Target, the probable chemoreceptor glutamine deamidase CheD from bacteria: MILFGESIDAQKDMSNLKVVGIGGWAVSNNREDILRTYALGSCVALILHHPMSRTMGLVHIVLPDPLCHVGKKHGKGYYASSAVPMLQREVCAAAGLSSSDSSGIIAKLVGGAAVIKIKNPFHFGERILREILQTLHRLHIPVVKQDTGGSISRTVSLYIESGDVLVKSPGTQKRPL

Starting design, a 63-residue minibinder: MKDINVFARQKKRPDGRILHFDILSWRDENGDLKFFLLGDAYYVDDDDDAEPVDFEVTEDDVQ

Predicted structure:
């Protein structure tokens, strides 16, 4: 059960928060929606935005491709190689575009930090970012902003009404991407 | 390939709150289990401005 602290602020109570976990994704064009994913370390949040239809998509990508992984099968949102085309198709569907039409869609990226607590032999953050960028290039989707790399954790929130993307890191205030 | 796995976990803390954390694990060349948090742990009822929770993941959380 996920519980959120209730606020007396009536405007906040009208918000419909959708939290996206590892390998999860969400797409919305509902003005009331907020899409959020927490605590991006080496994982990367891909954001696709079609401003004309006020449609935004969010996916929390954890691995570069399925060949890095021999455990349980995971959904398309886990791997950069499958998550990017999947999210593009879902944003198109919600925006009323054909699945091959990336016109007017822009991308933003958040995350991909190096894990500094222990030696990490995999360098997934860099590999995830590389795979995302190559796939976005093939889809003709421009990356207009990114807040990636470094050694810090990030939480990202998408506000559907405004199209705003805000990033929060420990010890700092929320900031626009 | 090293048996890489990724887990989302939740753990109820003594105060009744639910802590969420994500783990990457693998086995090294000796077969020993290795793991770390993919990102900071957080309480599921917190807003986006809450500070990260200082949490040490253990082998029991992985297996």
């Amino acid at each position: 059960m996920i519980l959120f602290g209730e606020s007396i602020d009536a405007q906040k109570d009208m918000s419909n928060l959708k939290v996206v976990g590892i390998g999860g994704w969400a797409v919305s064009n509902n003005r009331e929606d907020i899409l959020r994913t927490y605590a991006l370390g080496s994982c990367v949040a891909l954001i696709l935005h079609h401003p004309m239809s006020r449609t935004m998509g969010l996916v929390h990508i954890v691995l570069p491709d399925p060949l890095c992984h021999v455990g349980k099968k995971h959904g398309k949102g886990y791997y950069a190689s499958s998550a990017v085309p999947m999210l593009q198709r879902e944003v198109c569907a919600a925006a009323g575009l054909s699945s091959s039409d990336s016109s007017g869609i822009i991308a933003k990226l958040v995350g991909g930090a190096a894990v500094i607590k222990i030696k990490n032999p995999f360098h997934f953050g860099e590999r995830i970012l590389r795979e995302i960028l190559q796939t976005l290039h093939r889809l003709h989707i421009p990356v207009v902003k990114q807040d990636t790399g470094g050694s810090i954790s990030r939480t990202v929130s998408l506000y559907i009404e405004s199209g705003d993307v805000l990033v929060k890191s420990p010890g700092t205030q929320k900031r626009p991407l | 390939m090293k048996d890489i796995n990724v887990f989302a976990r939740q753990k109820k803390r003594p105060d009744g709150r639910i802590l969420h954390f994500d783990i990457l694990s693998w086995r090294d060349e000796n077969g020993d289990l290795k793991f770390f948090l993919l990102g900071d742990a957080y309480y599921v009822d917190d807003d986006d401005d809450a500070e990260p929770v200082d949490f040490e993941v253990t082998e029991d959380d992985v297996q």

The site is mostly loops. It includes CheD's hydrophobic I22, L63, F122 and F124, a stretch around H69, and the basic R36 and K174. The binder meets it with three strands and their neighbouring loops. All structures and effects on binding here are computed, not measured. Substitutions always refer to the binder, and the incumbent is the best design so far.

## Candidate 1

With K2I, N5E and V6P, predicted target engagement improves on the starting design. In the N-terminal loop, K2 has no steady partner, whereas I2 lies against target F122 and forms a backbone hydrogen bond with target V70. On strand 1, E5 turns a glancing contact into a hydrogen bond with target H74. P6 keeps valine's contact with target L63 and adds V62, H74 and Y78. Any of these may contribute, and all three carry forward in the new incumbent.

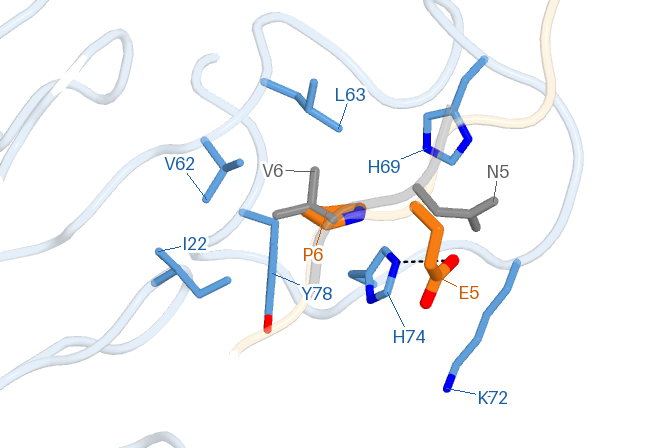
V6P and N5E near target V62, L63, H74 and Y78, with old side chains gray, new ones orange and target residues blue. In every panel, a dashed line is a polar contact in that particular model; a bond that most other predictions lack is treated as absent in the text.

## Candidate 2

Checked in silico, D3R, P6I and H20V look like a large downgrade. R3 still touches target V70, and V20 on strand 2 picks up target I8. However, I6 loses target H74, and the hydrogen bonds from binder I2 and E5 disappear. Proline's rigid ring may help hold this segment in place.

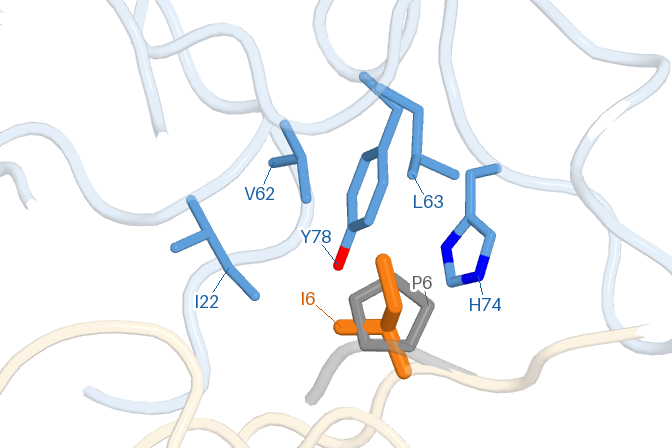
P6I beside target V62, L63, H74 and Y78.

## Candidate 3

Carrying W26S, F36Y, D40E and V44P, the modelled complex appears less stable than the incumbent. On strand 2, tryptophan covers target P121 and F122, while little serine reaches only F122. Y36 on strand 3 trades target I118 for those two residues. In the loop, E40 keeps the hydrogen bond to target S153, and P44 gains a backbone bond to target Y38. Lost aromatic surface is a plausible cost.

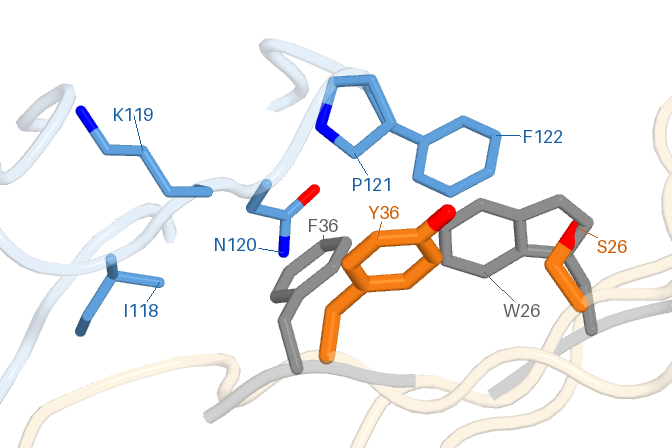
F36Y and W26S near target I118, N120, P121 and F122.

## Candidate 4

The A8L, D22Y, D47L and D48N variant is predicted to be a much weaker binder than the incumbent. On the strands, L8 loses target I22, while Y22 adds a hydrogen bond to its backbone. Neutralizing the loop aspartates removes their salt bridges to target R36 and K174. Binder D49 takes over K174, but the loss of acid beside this basic patch probably hurts.

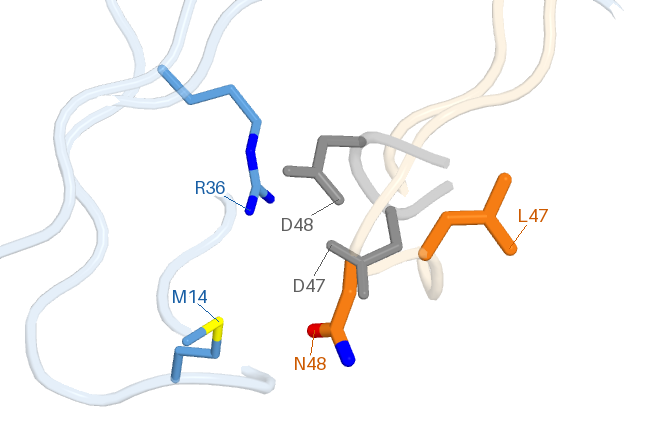
D48N and D47L near target M14 and R36, with the old binder laid onto the new pose.

## Candidate 5

M1S, P6M and D46Y sharply reduce predicted engagement. The terminal methionine spans target L67 through V70, whereas serine touches only H69. M6 keeps proline's partners, but binder E5 loses its bond to target H74. In the acidic loop, Y46 exchanges backbone hydrogen bonds for packing against target L17, V19 and Y38, and binder D47 loses target R36. The damage may be spread across both ends.

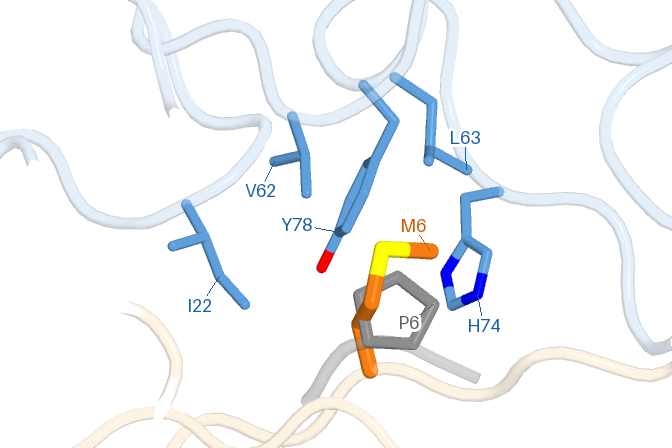
P6M beside target V62, L63, H74 and Y78.

## Candidate 6

In silico, A8Q, L24S, D40A and Y42R amount to a major downgrade. No reliable pose emerges, so only the old contacts offer clues. Polar side chains replace A8 against target I22, L24 against target F122 and F124, and Y42 against target Y38 and A39, probably spoiling hydrophobic packing. Alanine also lacks the side-chain group that bonds to target S153.

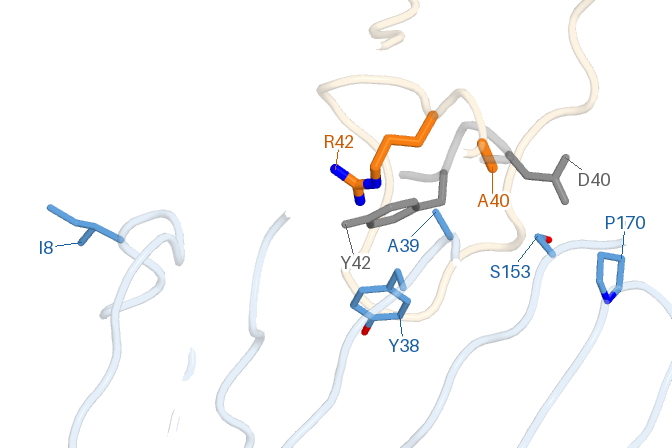
D40A and Y42R near target Y38, A39 and S153.

## Candidate 7

With I4V, L38Y and G39R, the computed complex appears far less stable, and its pose is uncertain. In the incumbent, I4 nestles against target H69, F122 and F124, while loop residue L38 meets target C43 and V62. Valine may underfill the first spot, and bulky residues at 38 and 39 may crowd the second.

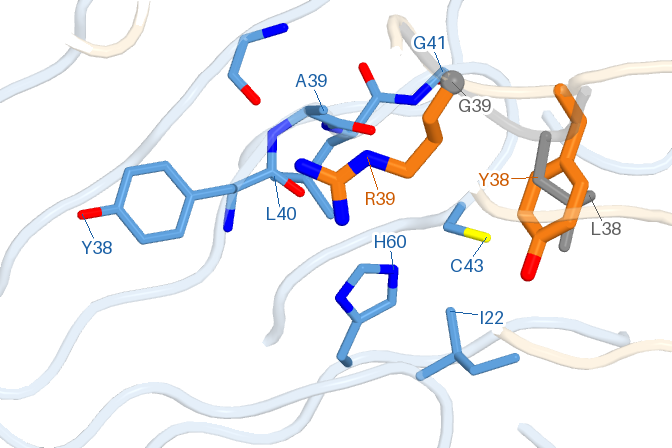
L38Y and G39R near target A39, G41 and C43, with the variant laid onto the earlier design's pose.

## Candidate 8

The I4L, L37M and G39Y variant is expected to bind much more weakly, again without a dependable pose. Binder L37 only grazes target I118, and G39 only grazes target A39 and G41. Glycine may be needed for its small size or backbone freedom, although I4 changes in both candidates that replace it.

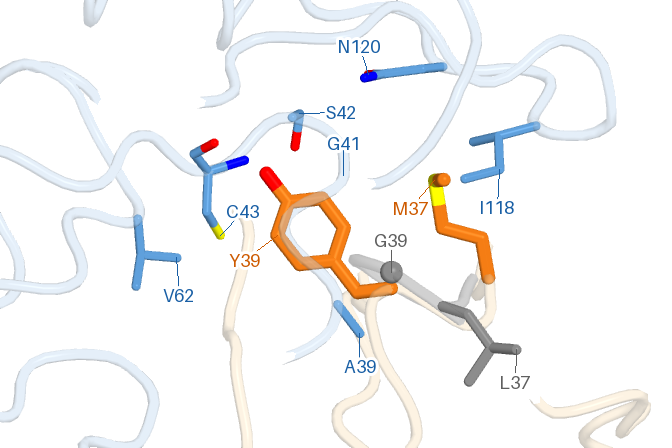
G39Y and L37M near target A39, G41 and I118, with the variant laid onto the earlier design's pose.

## Candidate 9

F7Y, F36V and D40P leave predicted engagement comparable to the incumbent, which stays. Position 7 on strand 1 remains peripheral. V36 keeps target N120 but gives up I118, which binder L37 picks up. P40 replaces the hydrogen bond to target S153 with packing against A39 and S153, suggesting that the bond is dispensable.

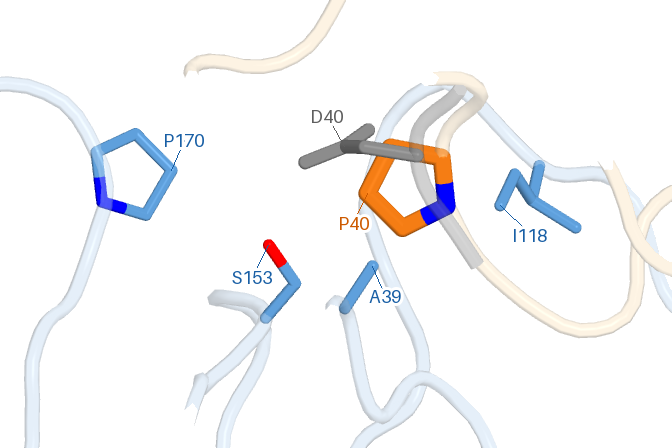
D40P beside target A39 and S153.

## Candidate 10

Checked computationally, I2T, D3A, L37F and Y42F look like a downgrade. T2 keeps the backbone bond to target V70 but loses F122, and A3 hardly reaches V70. F37 finds no steady partner, while F42 retains tyrosine's packing and adds target I8. The looser N-terminal contact may explain the decline.

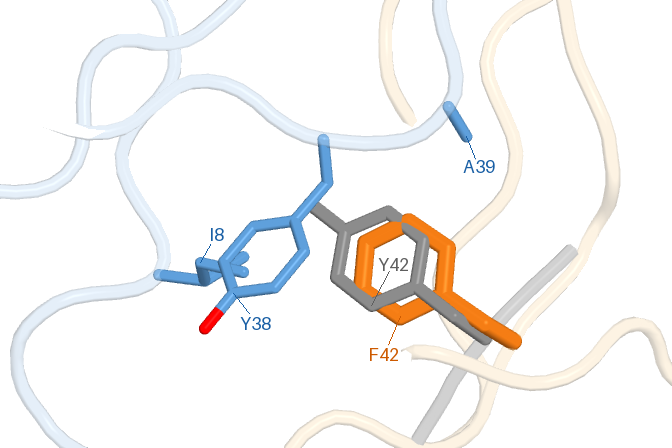
Y42F beside target I8, Y38 and A39.

## Candidate 11

Carrying P6N, D22E, D40S and D48M, the complex is predicted to be far less stable and cannot be placed reliably. Asparagine removes the proline ring from target V62, L63, H74 and Y78, and methionine cannot form salt bridges with target R36 or K174. Either could matter, obscuring any effect of E22 or S40.

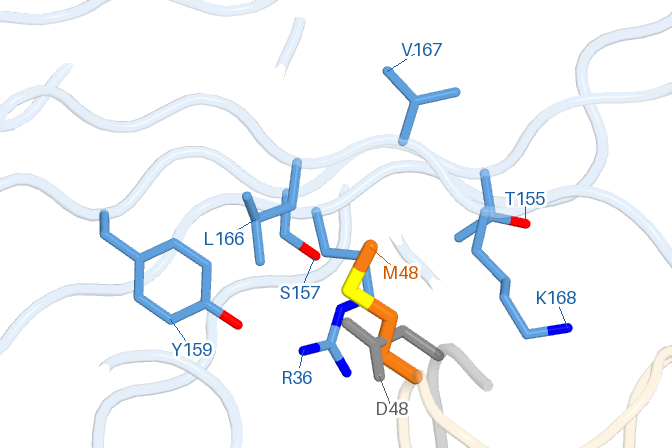
D48M near target R36, T155 and S157.

## Candidate 12

Set against the incumbent, the F7V, H20I, F36Q and D40Q variant is a much weaker binder in the model. V7 stays marginal, I20 gains target Y38, and Q40 still bonds to target S153. Polar Q36 gives up phenylalanine's packing against target I118 and N120. The pose shifts and binder I4 loses target H69 and F124, a possible source of the drop.

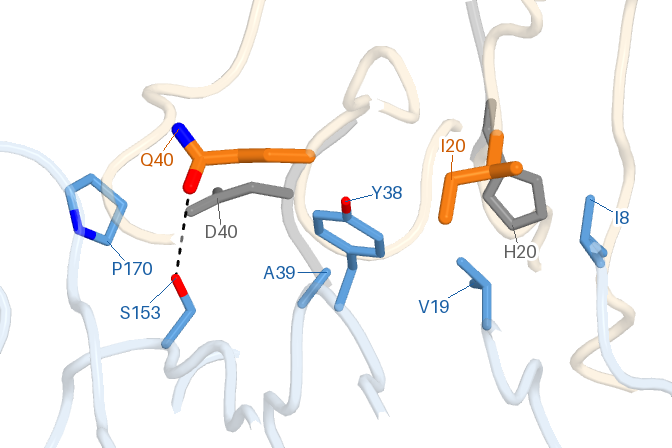
D40Q and H20I near target Y38, A39 and S153.

## Candidate 13

Q10P, D22N and F36V reduce predicted engagement. P10 gains target D9 and A10, N22 keeps target I22, and V36 holds only target I118. The pose moves, separating binder L24 from target F124 and binder L38 from target S42 and C43. Proline at this point in strand 1 may distort the sheet.

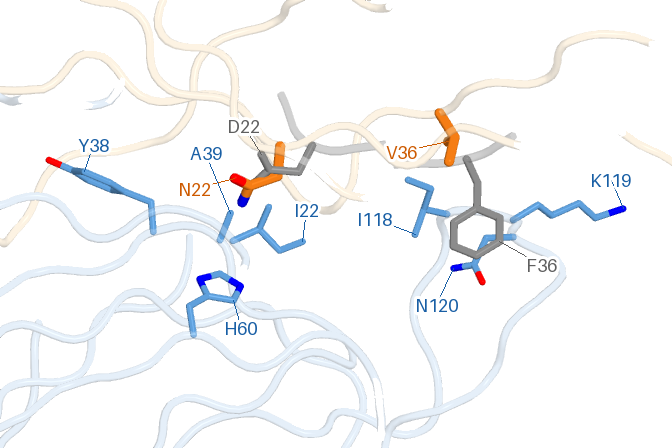
D22N and F36V near target I22, I118 and N120.

## Candidate 14

In silico, D3E, F7Y and W26Y look like a wash, and the incumbent stays. E3 still meets target V70, Y7 remains peripheral, and Y26 covers target P121 and F122 as tryptophan does. A smaller aromatic ring seems sufficient there.

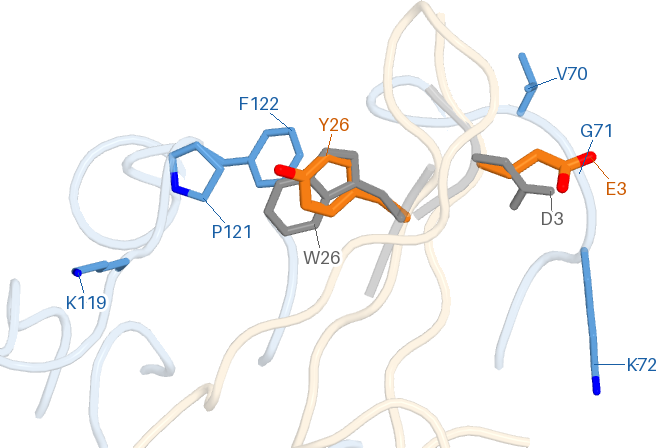
W26Y and D3E near target V70, P121 and F122.

## Candidate 15

With Q10E, D22N, F36V and D40P, the modelled complex appears as stable as the incumbent, which is retained. E10 has no steady partner, N22 keeps target I22, and V36 and P40 sit as in candidate 9. This strengthens the suspicion of Q10P in candidate 13, though position 40 also differs.

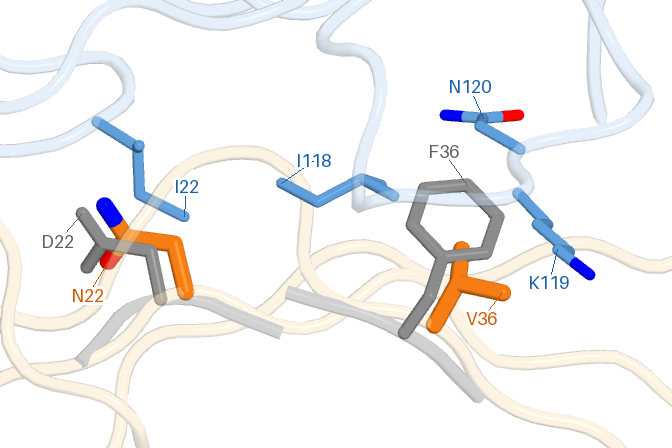
F36V and D22N near target I22, I118 and N120.

## Candidate 16

The D3E, F36V, D40P and V44I variant is a stronger predicted binder than the incumbent. The longer E3 reaches target G71 as well as V70. V36 keeps target N120, and P40 rests against target A39 and S153. Binder L37 and L38 gain target I118 and I22, respectively. The first three substitutions also occur in neutral candidates, and I44 has no steady target contact, so the contacts do not single out a cause. All four carry forward in the new incumbent.

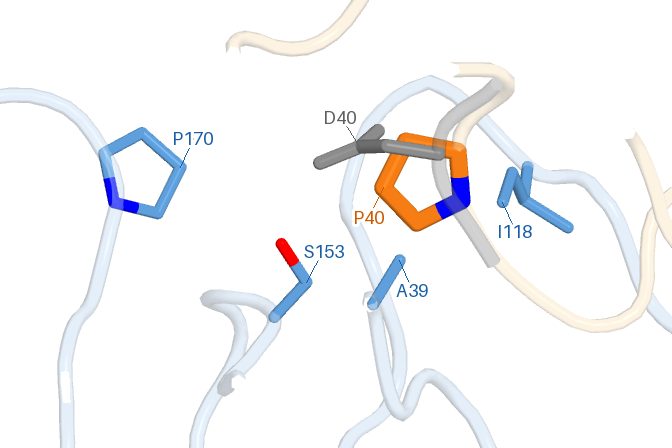
D40P beside target A39 and S153.

## Candidate 17

E5V, V36N, Y42M and D48L greatly reduce predicted engagement and leave no trustworthy pose. Nonpolar residues at 5 and 48 cannot keep the hydrogen bond to target H74 or the salt bridge to target K174. M42 removes the ring beside target Y38 and A39, and N36 makes a packing position polar. These costs cannot be separated.

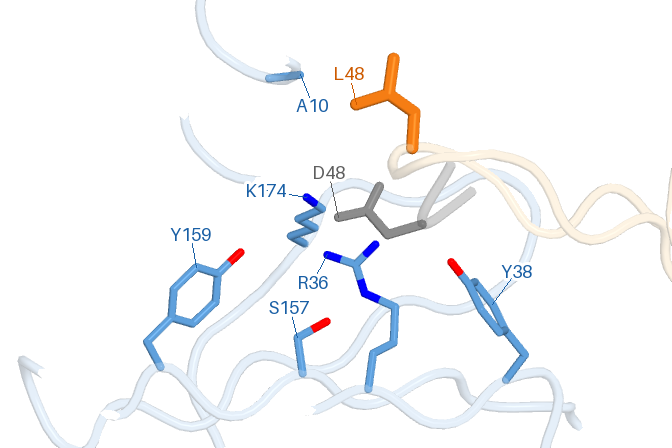
D48L near target R36, Y38 and K174.

## The final design and what CheD favors

Candidate 16 is the best overall, with a confidently modelled interface and far better predicted binding than the start. It carries K2I, D3E, N5E, V6P, F36V, D40P and V44I.

Final sequence: MIEIEPFARQKKRPDGRILHFDILSWRDENGDLKFVLLGPAYYIDDDDDAEPVDFEVTEDDVQ

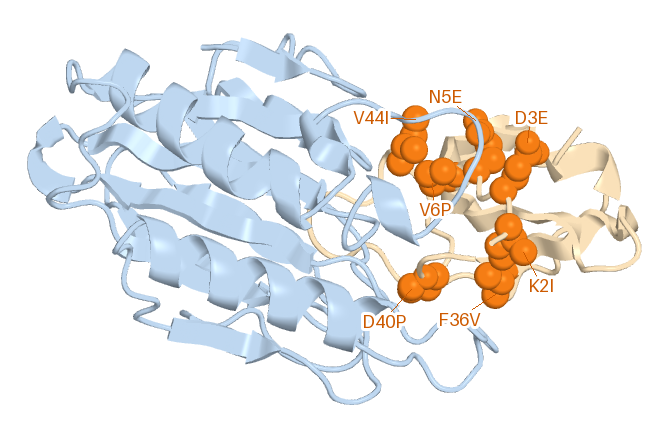
The whole final complex, with the target pale blue, the binder pale orange and side chains that differ from the start as orange spheres.

Because substitutions come in groups, preferences at single positions are inferences. The predictions favor a close-fitting N-terminal segment: M1 along target C68 to V70, I2 and I4 against target F122, E5 bonded to target H74, and P6 against target V62 and Y78. Target P121, F122 and F124 suit hydrophobic cover from binder L24 and an aromatic residue at 26.

In the loop after strand 3, the models favor L38 against target C43 and V62, glycine at 39, and a ring at 42 against target Y38. Valine at 36 and proline at 40 fit well. An acid at 48 suits target R36 and K174.

The predictions argue against replacing P6, neutralizing D48, adding bulk at 39, or putting small polar residues on the target's phenylalanines. Extra contacts at the edge do not appear to compensate for loosening these central ones.